The target was a DUF3124 domain-containing protein from Bradyrhizobium.

Target sequence: MTAVPSEGLTASGAFYVPVYSSVSMSQGKLRADFSVTLSVHNASETRPLVLKRIAYFDTSGKMVENYLKSPVALKPFATVEVSIATTDTRGGTGANFVVDWAASGEIAEPAVEALMVGSVGAGHYAFISQGRPIRLTGKN

Starting minibinder sequence: DKHKDRFEDFEDFDEEFYKKYESNKEFYRAMFEAFKEAIRQLQELAKQAKDPELRKELQELIRGIERQREKAMEKLFQ

The two are predicted to dock like this:
């Protein structure tokens, strides 16, 4: 396990990732529940990517959970994932993840996305939500 | 006045929209682009679906996501 230095983290950013945990249909009489897999990819071939927060918010903007107890570092080209089970409907239709990252210098932008998987009968379908860069808290 | 007058269209973007939106512009742009991409993917799946039950479910899902987008737009402009 690589310790995360507090000094020398000169690059940073955040991603907003909308996700669909549960969607109301048929005038509220039916609901599609999805499993959600968030993946965060270090797209650098040479530099570790520090993840500071993976926070999950429900439709109202209330934090449901932070999936990191402490910052972690991803080796070059490594990936971490967070799964929301189909039965975990805490997020609703307009849930999202916010992913905070940092690095000790210039780094390729991380790739961040969520995969939603749903089912009808015996079949499955899936779609992807791409993470998008954002600036947090009045800076930039 | 009908429901069509309430449909948001980015071509109708105006100064009052920017005023309410400016401090969080990147956030809301990302959110609305994500809704659009999700709908596009689901529309393509529905077009390709051979099972009528799957196609109907995907169409209803698209409508559910559109209703959520409309609610979000209404809150931004209150």
């Amino acid at each position: 396990m690589t310790a995360v230095p507090s000094e020398g983290l000169t690059a940073s950013g955040a991603f907003y990732v909308p996700v669909y945990s549960s969607v109301s249909m048929s005038q509220g009489k039916l609901r599609a529940d999805f499993s959600v897999t968030l993946s965060v990819h270090n797209a650098s071939e040479t530099r570790p990517l520090v993840l500071k927060r993976i926070a999950y918010f429900d439709t109202s903007g209330k934090m449901v959970e932070n999936y990191l107890k402490s910052p972690v570092a991803l080796k070059p080209f490594a990936t971490v994932e967070v799964s929301i089970a189909t039965t975990d409907t805490r997020g609703g239709t307009g849930a999202n993840f916010v992913v905070d990252w940092a690095a000790s210098g210039e780094i390729a932008e991380p790739a961040v996305e969520a995969l939603m998987v749903g089912s009808v009968g015996a079949g499955h379908y899936a779609f992807i939500s791409q993470g998008r860069p954002i600036r947090l808290t009045g800076k930039n | 006045d009908k429901h069509k007058d309430r449909f948001e269209d980015f071509e109708d973007f105006d100064e009052e929209f920017y005023k309410k939106y400016e401090s969080n512009k990147e956030f809301y742009r990302a959110m609305f682009e994500a809704f659009k991409e999700a709908i596009r993917q689901l529309q393509e799946l529905a077009k390709q679906a051979k099972d009528p039950e799957l196609r109907k479910e995907l169409q209803e899902l698209i409508r559910g996501i559109e209703r959520q987008r409309e609610k979000a737009m209404e809150k931004l402009f209150q």

All structures and binding effects described here were computed, and none was measured.

Under E57D, predicted binding to the target was worse. Binder E57, on helix 2, had lain against target M25 and V120, and the mutant could not be placed reliably. Aspartate keeps the charge but is a methylene shorter, so reach probably mattered.

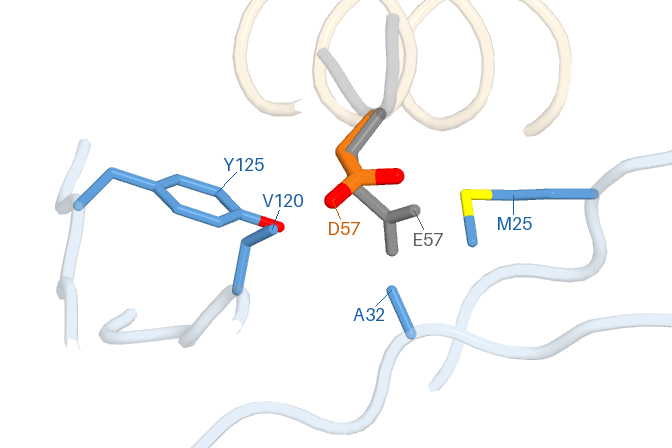
E57D laid onto the earlier pose near target M25, V120 and Y125, with the old side chain gray, the new one orange and target residues blue. Only one of the repeated predictions is pictured each time, with dashes for its possible hydrogen bonds; a bond that most other predictions lack is treated as absent in the text.

For Q41Y, the short version was likely worse binding. On helix 1, Q41 had rested against target F127 and I128 and hydrogen-bonded to the I128 backbone. No dependable complex emerged with tyrosine, whose rigid ring presumably could not stand in for a flexible amide at that strand.

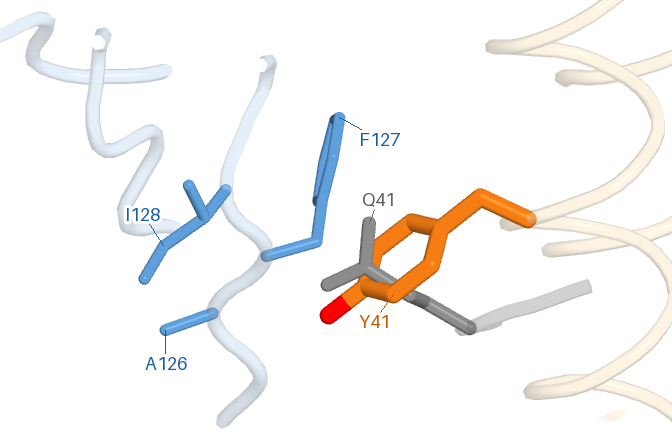
Q41Y beside target A126, F127 and I128.

With S23E+A38N+L54E, modelled binding improved on the starting design, and this mutant became the current lead. On helix 1, A38 had simply sat against target Y20 and F127, whereas N38 nestled against Y20 and S129 and hydrogen-bonded to both. E23 made a new, faint contact with target T137. On helix 2, position 54 traded leucine's packing against target V120 and Y125 for a backbone hydrogen bond to Y125. The pose also shifted, bringing binder E57 to target G121 and A122. The asparagine's polar contacts were an attractive explanation, but no mutation was tested alone.

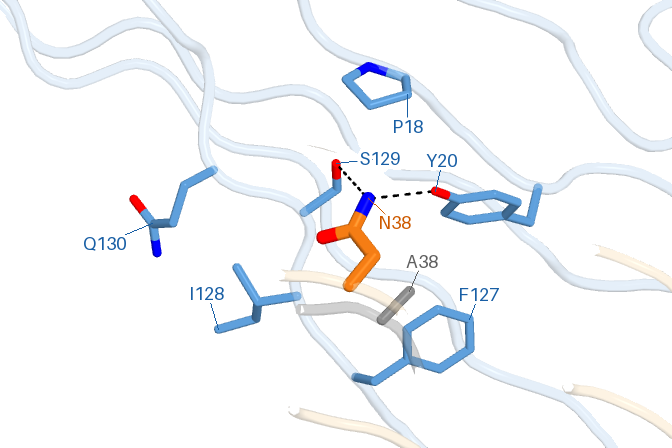
A38N among target Y20, F127 and S129.

The affinity predicted for F27Y+E33R+L42E trailed far behind that of the current lead. These helix 1 positions had engaged target Y16 and I134 (F27), R132 (E33) and F127 (L42), and no credible pose remained. An arginine facing R132 or a carboxylate against the F127 ring could each have been costly, as could the added hydroxyl.

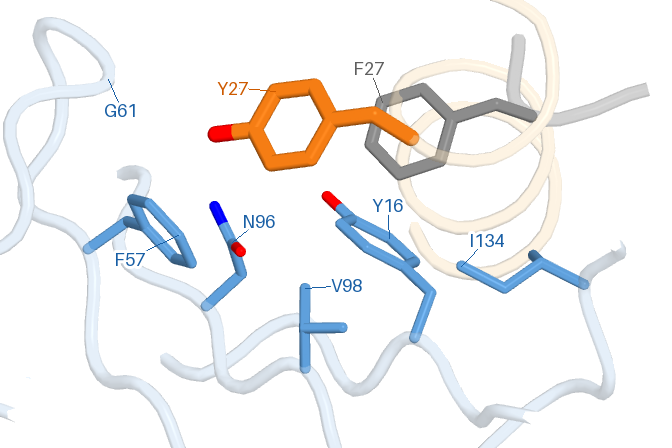
F27Y laid onto the earlier pose near target Y16 and I134.

Under L45D+G64F, computed binding was much worse. Binder L45 had only grazed target A126 and F127, and G64 had grazed V23, S24 and T93, yet the mutant found no convincing placement. Perhaps the charge was unwelcome beside nonpolar residues, or the glycine had left too little room for a ring.

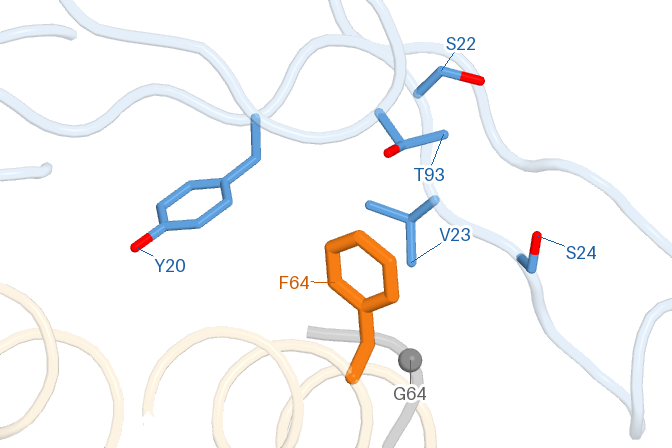
G64F near target V23, S24 and T93.

E26S+E57G came down to likely no change, and the current lead stayed. Binder position 26 exchanged a salt bridge with target R135 for a hydrogen bond to its backbone. G57 lost the glutamate's hydrogen bonds to target A122, G123 and Y125 and merely brushed M25 and V120. The serine may have offset that loss, or E57 may have been dispensable. Since glycine was tolerated here, lost reach alone could not explain the aspartate result.

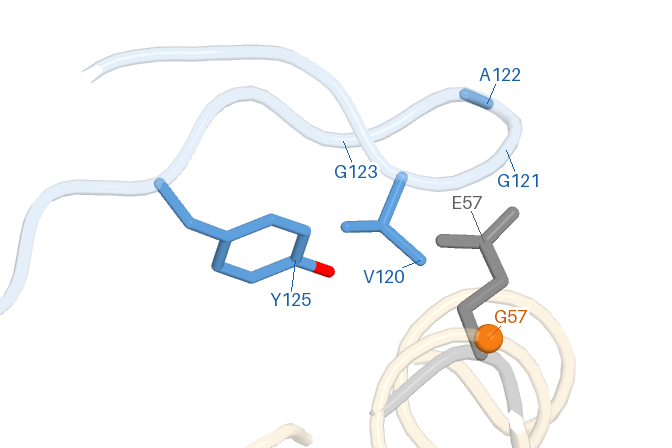
E57G beside target V120, G121, A122, G123 and Y125.

Relative to the current lead, predicted binding improved with E26S+A34G, which took its place. Binder S26 again bonded to the target R135 backbone, and it also leaned on I134. A34 had pressed against target P18 and R132, which G34 only skimmed, while binder A30 gained contact with Y16 and R132, and F35 with Y20. Removing the methyl may have let helix 1 settle closer, despite glycine's usual cost in a helix, though the serine's share was unresolved.

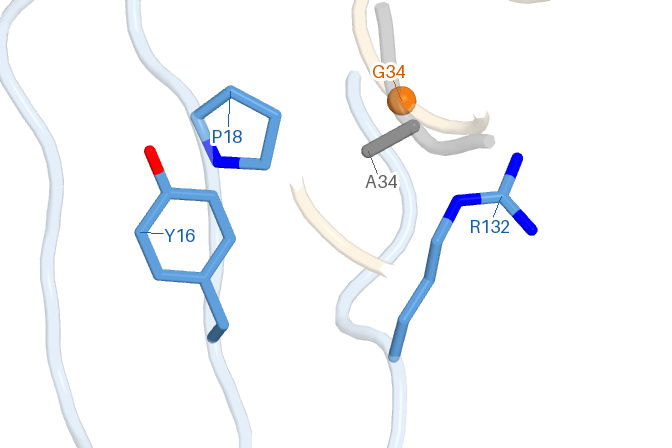
A34G facing target Y16, P18 and R132.

The modelled affinity of F27I+A30Y+M31Q fell far short of the current lead's. All the original residues had met target Y16, with A30 also touching R132, and the mutant had no trustworthy pose. Losing a ring, enlarging a small residue and making the methionine polar probably spoiled this nonpolar cluster.

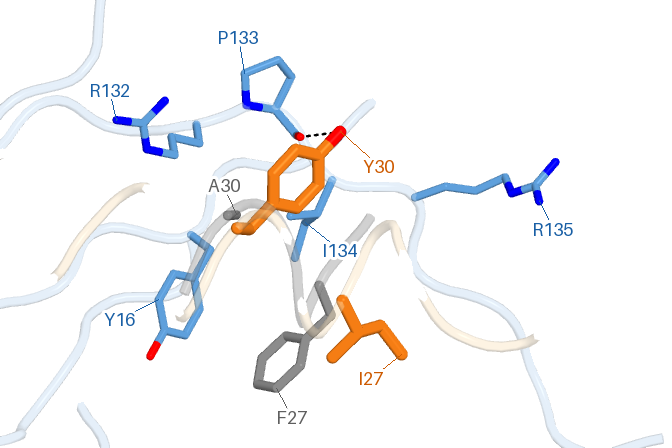
A30Y and F27I near target Y16, R132 and I134.

Under E54A+K75G, binding was expected to be worse. Binder position 54 touched target Y125 lightly before and after, and position 75 lost only a glancing contact with S60. Those contacts explained little, although glycine might have loosened the end of helix 2.

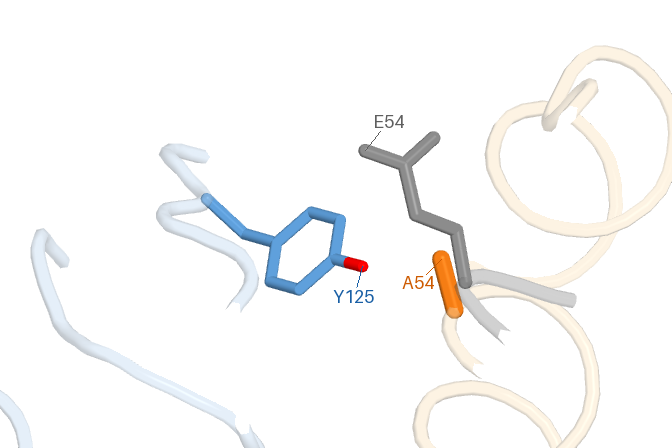
E54A beside target Y125.

For S26A+E60Q+Q68F, the upshot was likely much worse binding. Without its hydroxyl, binder position 26 lost the bond to the target R135 backbone, and Q60 lost the one E60 had made to the target's own S26. F68 kept contact with target T93 and G94 and added T59, but binder E57 also let go of G121 and A122. The extra packing apparently could not repay the lost hydrogen bonds.

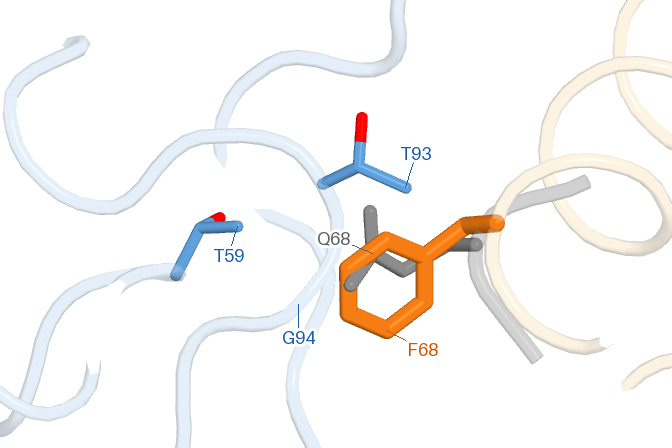
Q68F against target T59, T93 and G94.

With E33Q+G34A, computed binding deteriorated relative to the current lead. Binder Q33 kept the packing and backbone hydrogen bond with target R132, though without a complementary charge. A34 pressed on target P18 again, and the contacts of binder A30 with R132 and F35 with Y20 disappeared. This reversal supported the idea that the methyl held helix 1 away, without isolating it.

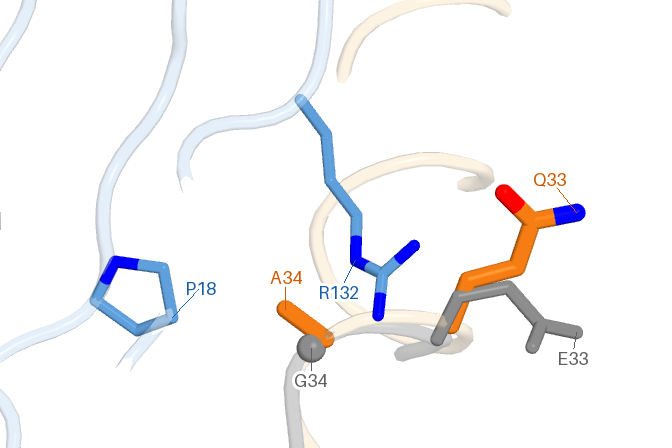
G34A and E33Q beside target P18 and R132.

The affinity predicted for L45M exceeded that of the current lead, and it was carried forward. Leucine had grazed target A126, while methionine reached lightly to Y125 and F127 as well, although binder E57 lost contact with G121. A longer, flexible, nonpolar side chain plausibly suited this aromatic surface, but the contacts were too faint to be a full explanation.

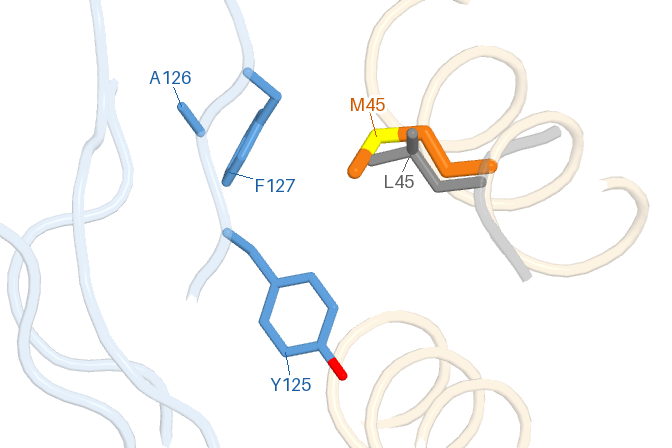
L45M near target Y125, A126 and F127.

Under E37D+E44Q+K75R, modelled binding was worse. Binder D37 formed a salt bridge with target R132, which E37 had hardly met. Position 44 stayed clear of the target, and R75 just reached T59. The contacts did not account for the decline, and a new salt bridge was evidently no guarantee of a gain.

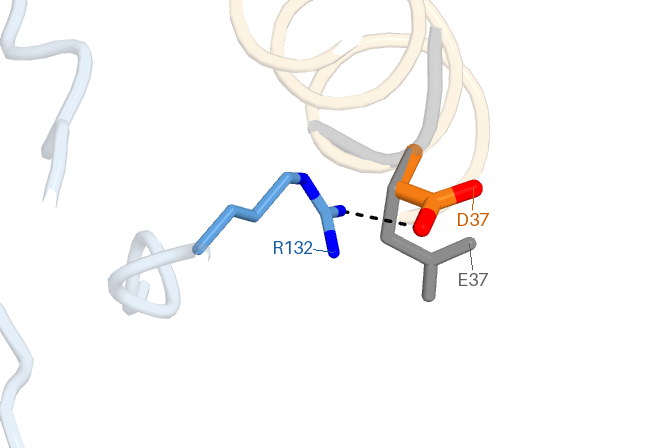
E37D beside target R132.

In short, M31L+E33K+R67Y meant likely much worse binding. Binder M31 had lain against target Y16, E33 against R132, and R67 loosely near Q27, but the mutant's placement was uncertain. As with E33R, a positive charge facing R132 was a suspect, alongside the branched leucine.

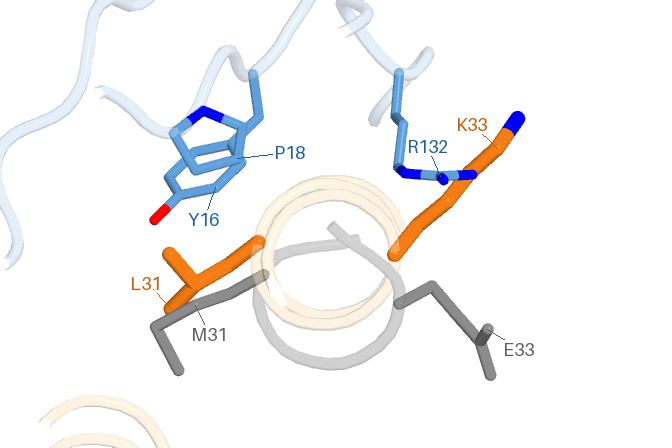
M31L and E33K laid onto the earlier pose near target Y16, P18 and R132.

Against the current lead, predicted binding deteriorated sharply with L42Y+E54F. Binder L42 had sat on target F127 and E54 on Y125, and no reliable complex formed with rings in their place. Pairing aromatics with aromatics may have demanded more room than the interface offered.

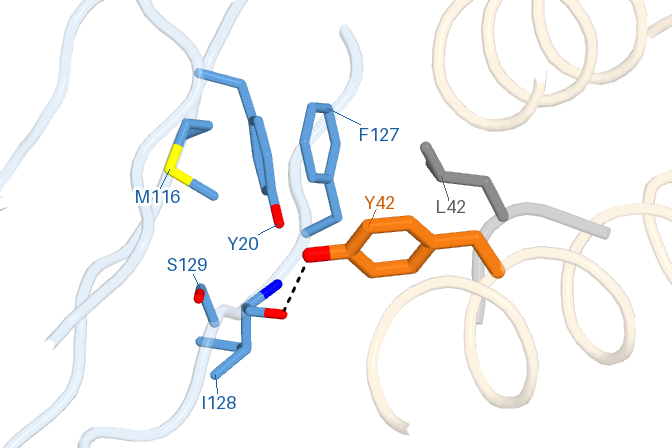
L42Y near target Y20, F127 and S129.

The computed affinity of A72K+K75R trailed that of the current lead. Neither helix 2 position had been in steady contact. K72 now hydrogen-bonded to the target G94 backbone, R75 brushed S60, and binder Q68 gained T59. Nothing in these additions explained the drop.

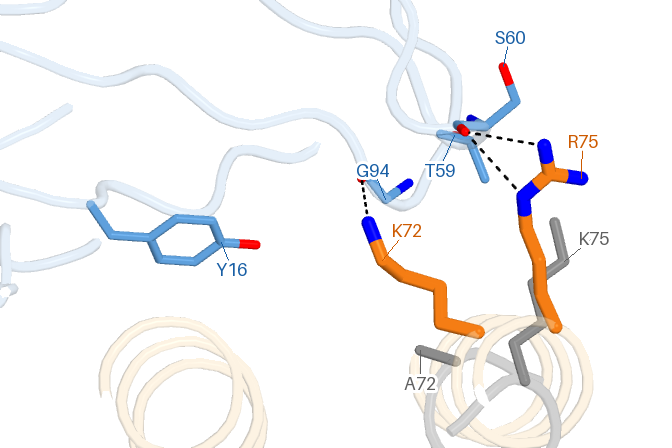
A72K and K75R near target T59, S60 and G94.

Under F27L+N38D, binding was predicted to be far worse. Binder F27 had rested on target Y16, and N38 had hydrogen-bonded to Y20 and S129; the mutant yielded no secure pose. Leucine lacks the ring, and aspartate replaces a hydrogen-bond donor with a charge that is expensive to bury, so either could have been responsible.

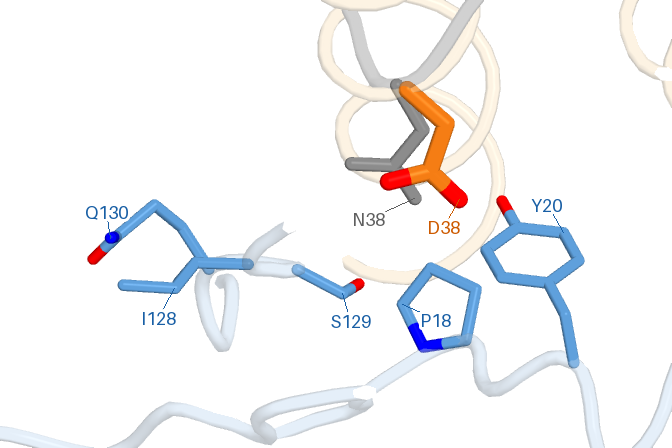
N38D laid onto the earlier pose near target Y20 and S129.

For A30Q+M31L+L61I, the verdict was likely much worse binding, with no well-defined complex. Binder A30 and M31 had covered target Y16, and L61 had fitted against target V23, F34 and V120. Glutamine may have crowded the first site, while isoleucine, branching nearer the backbone, may have fitted the second poorly.

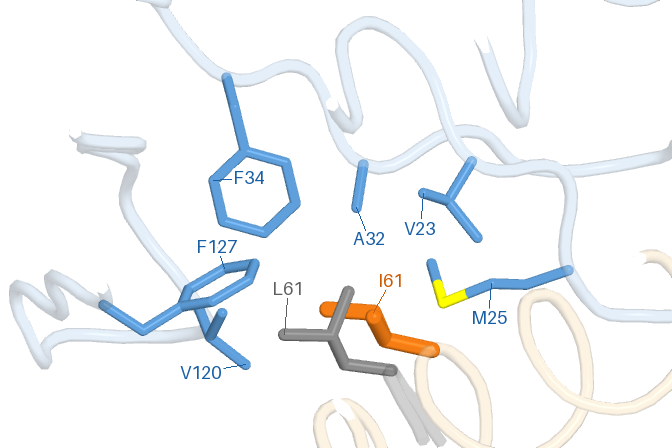
L61I among target V23, F34 and V120.

The best design overall was the L45M mutant, carrying S23E+E26S+A34G+A38N+L45M+L54E. It was predicted to bind far better than the starting design, with a confidently modelled interface.

Final sequence: DKHKDRFEDFEDFDEEFYKKYEENKSFYRAMFEGFKENIRQLQEMAKQAKDPEERKELQELIRGIERQREKAMEKLFQ

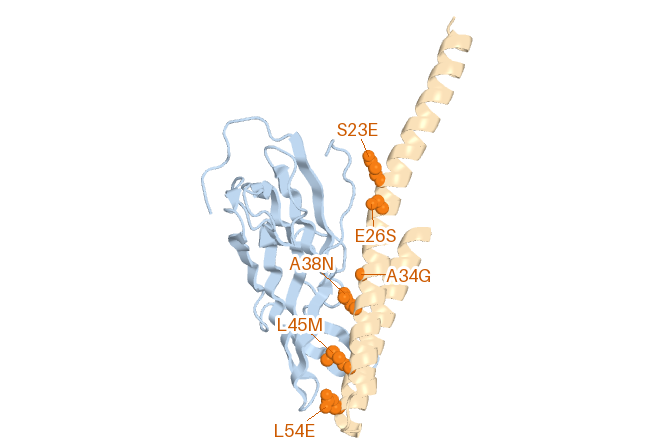
The final complex, with the target pale blue, the binder pale orange and the side chains that differ from the start as orange spheres.

The predictions favored a binder with closely fitted nonpolar side chains: F27 and M31 on target Y16, F35 on Y20, L42 on F127, L58 on Y125, and L61 and I65 around V23, with flexible M45 at the margin. They favored small residues at binder positions 30, 34 and 64. The preferred polar contacts came from the neutral amides of N38, to target Y20 and S129, and Q41, to the I128 backbone, together with binder S26 to the R135 backbone, E33 beside R132 and E60 to target S26. Glutamate was retained at 54 and 57, though it seemed less essential at 57.

They disfavored added rings at binder positions 30, 41, 42, 54 and 64, positive charge at 33, carboxylates at 38, 42 and 45, and aspartate at 57, and gave no reward for extra peripheral contacts from 72 and 75. Most of these mutations came in combinations, so the firmest preferences were glutamine over tyrosine at 41, glutamate over aspartate at 57, and methionine over leucine at 45.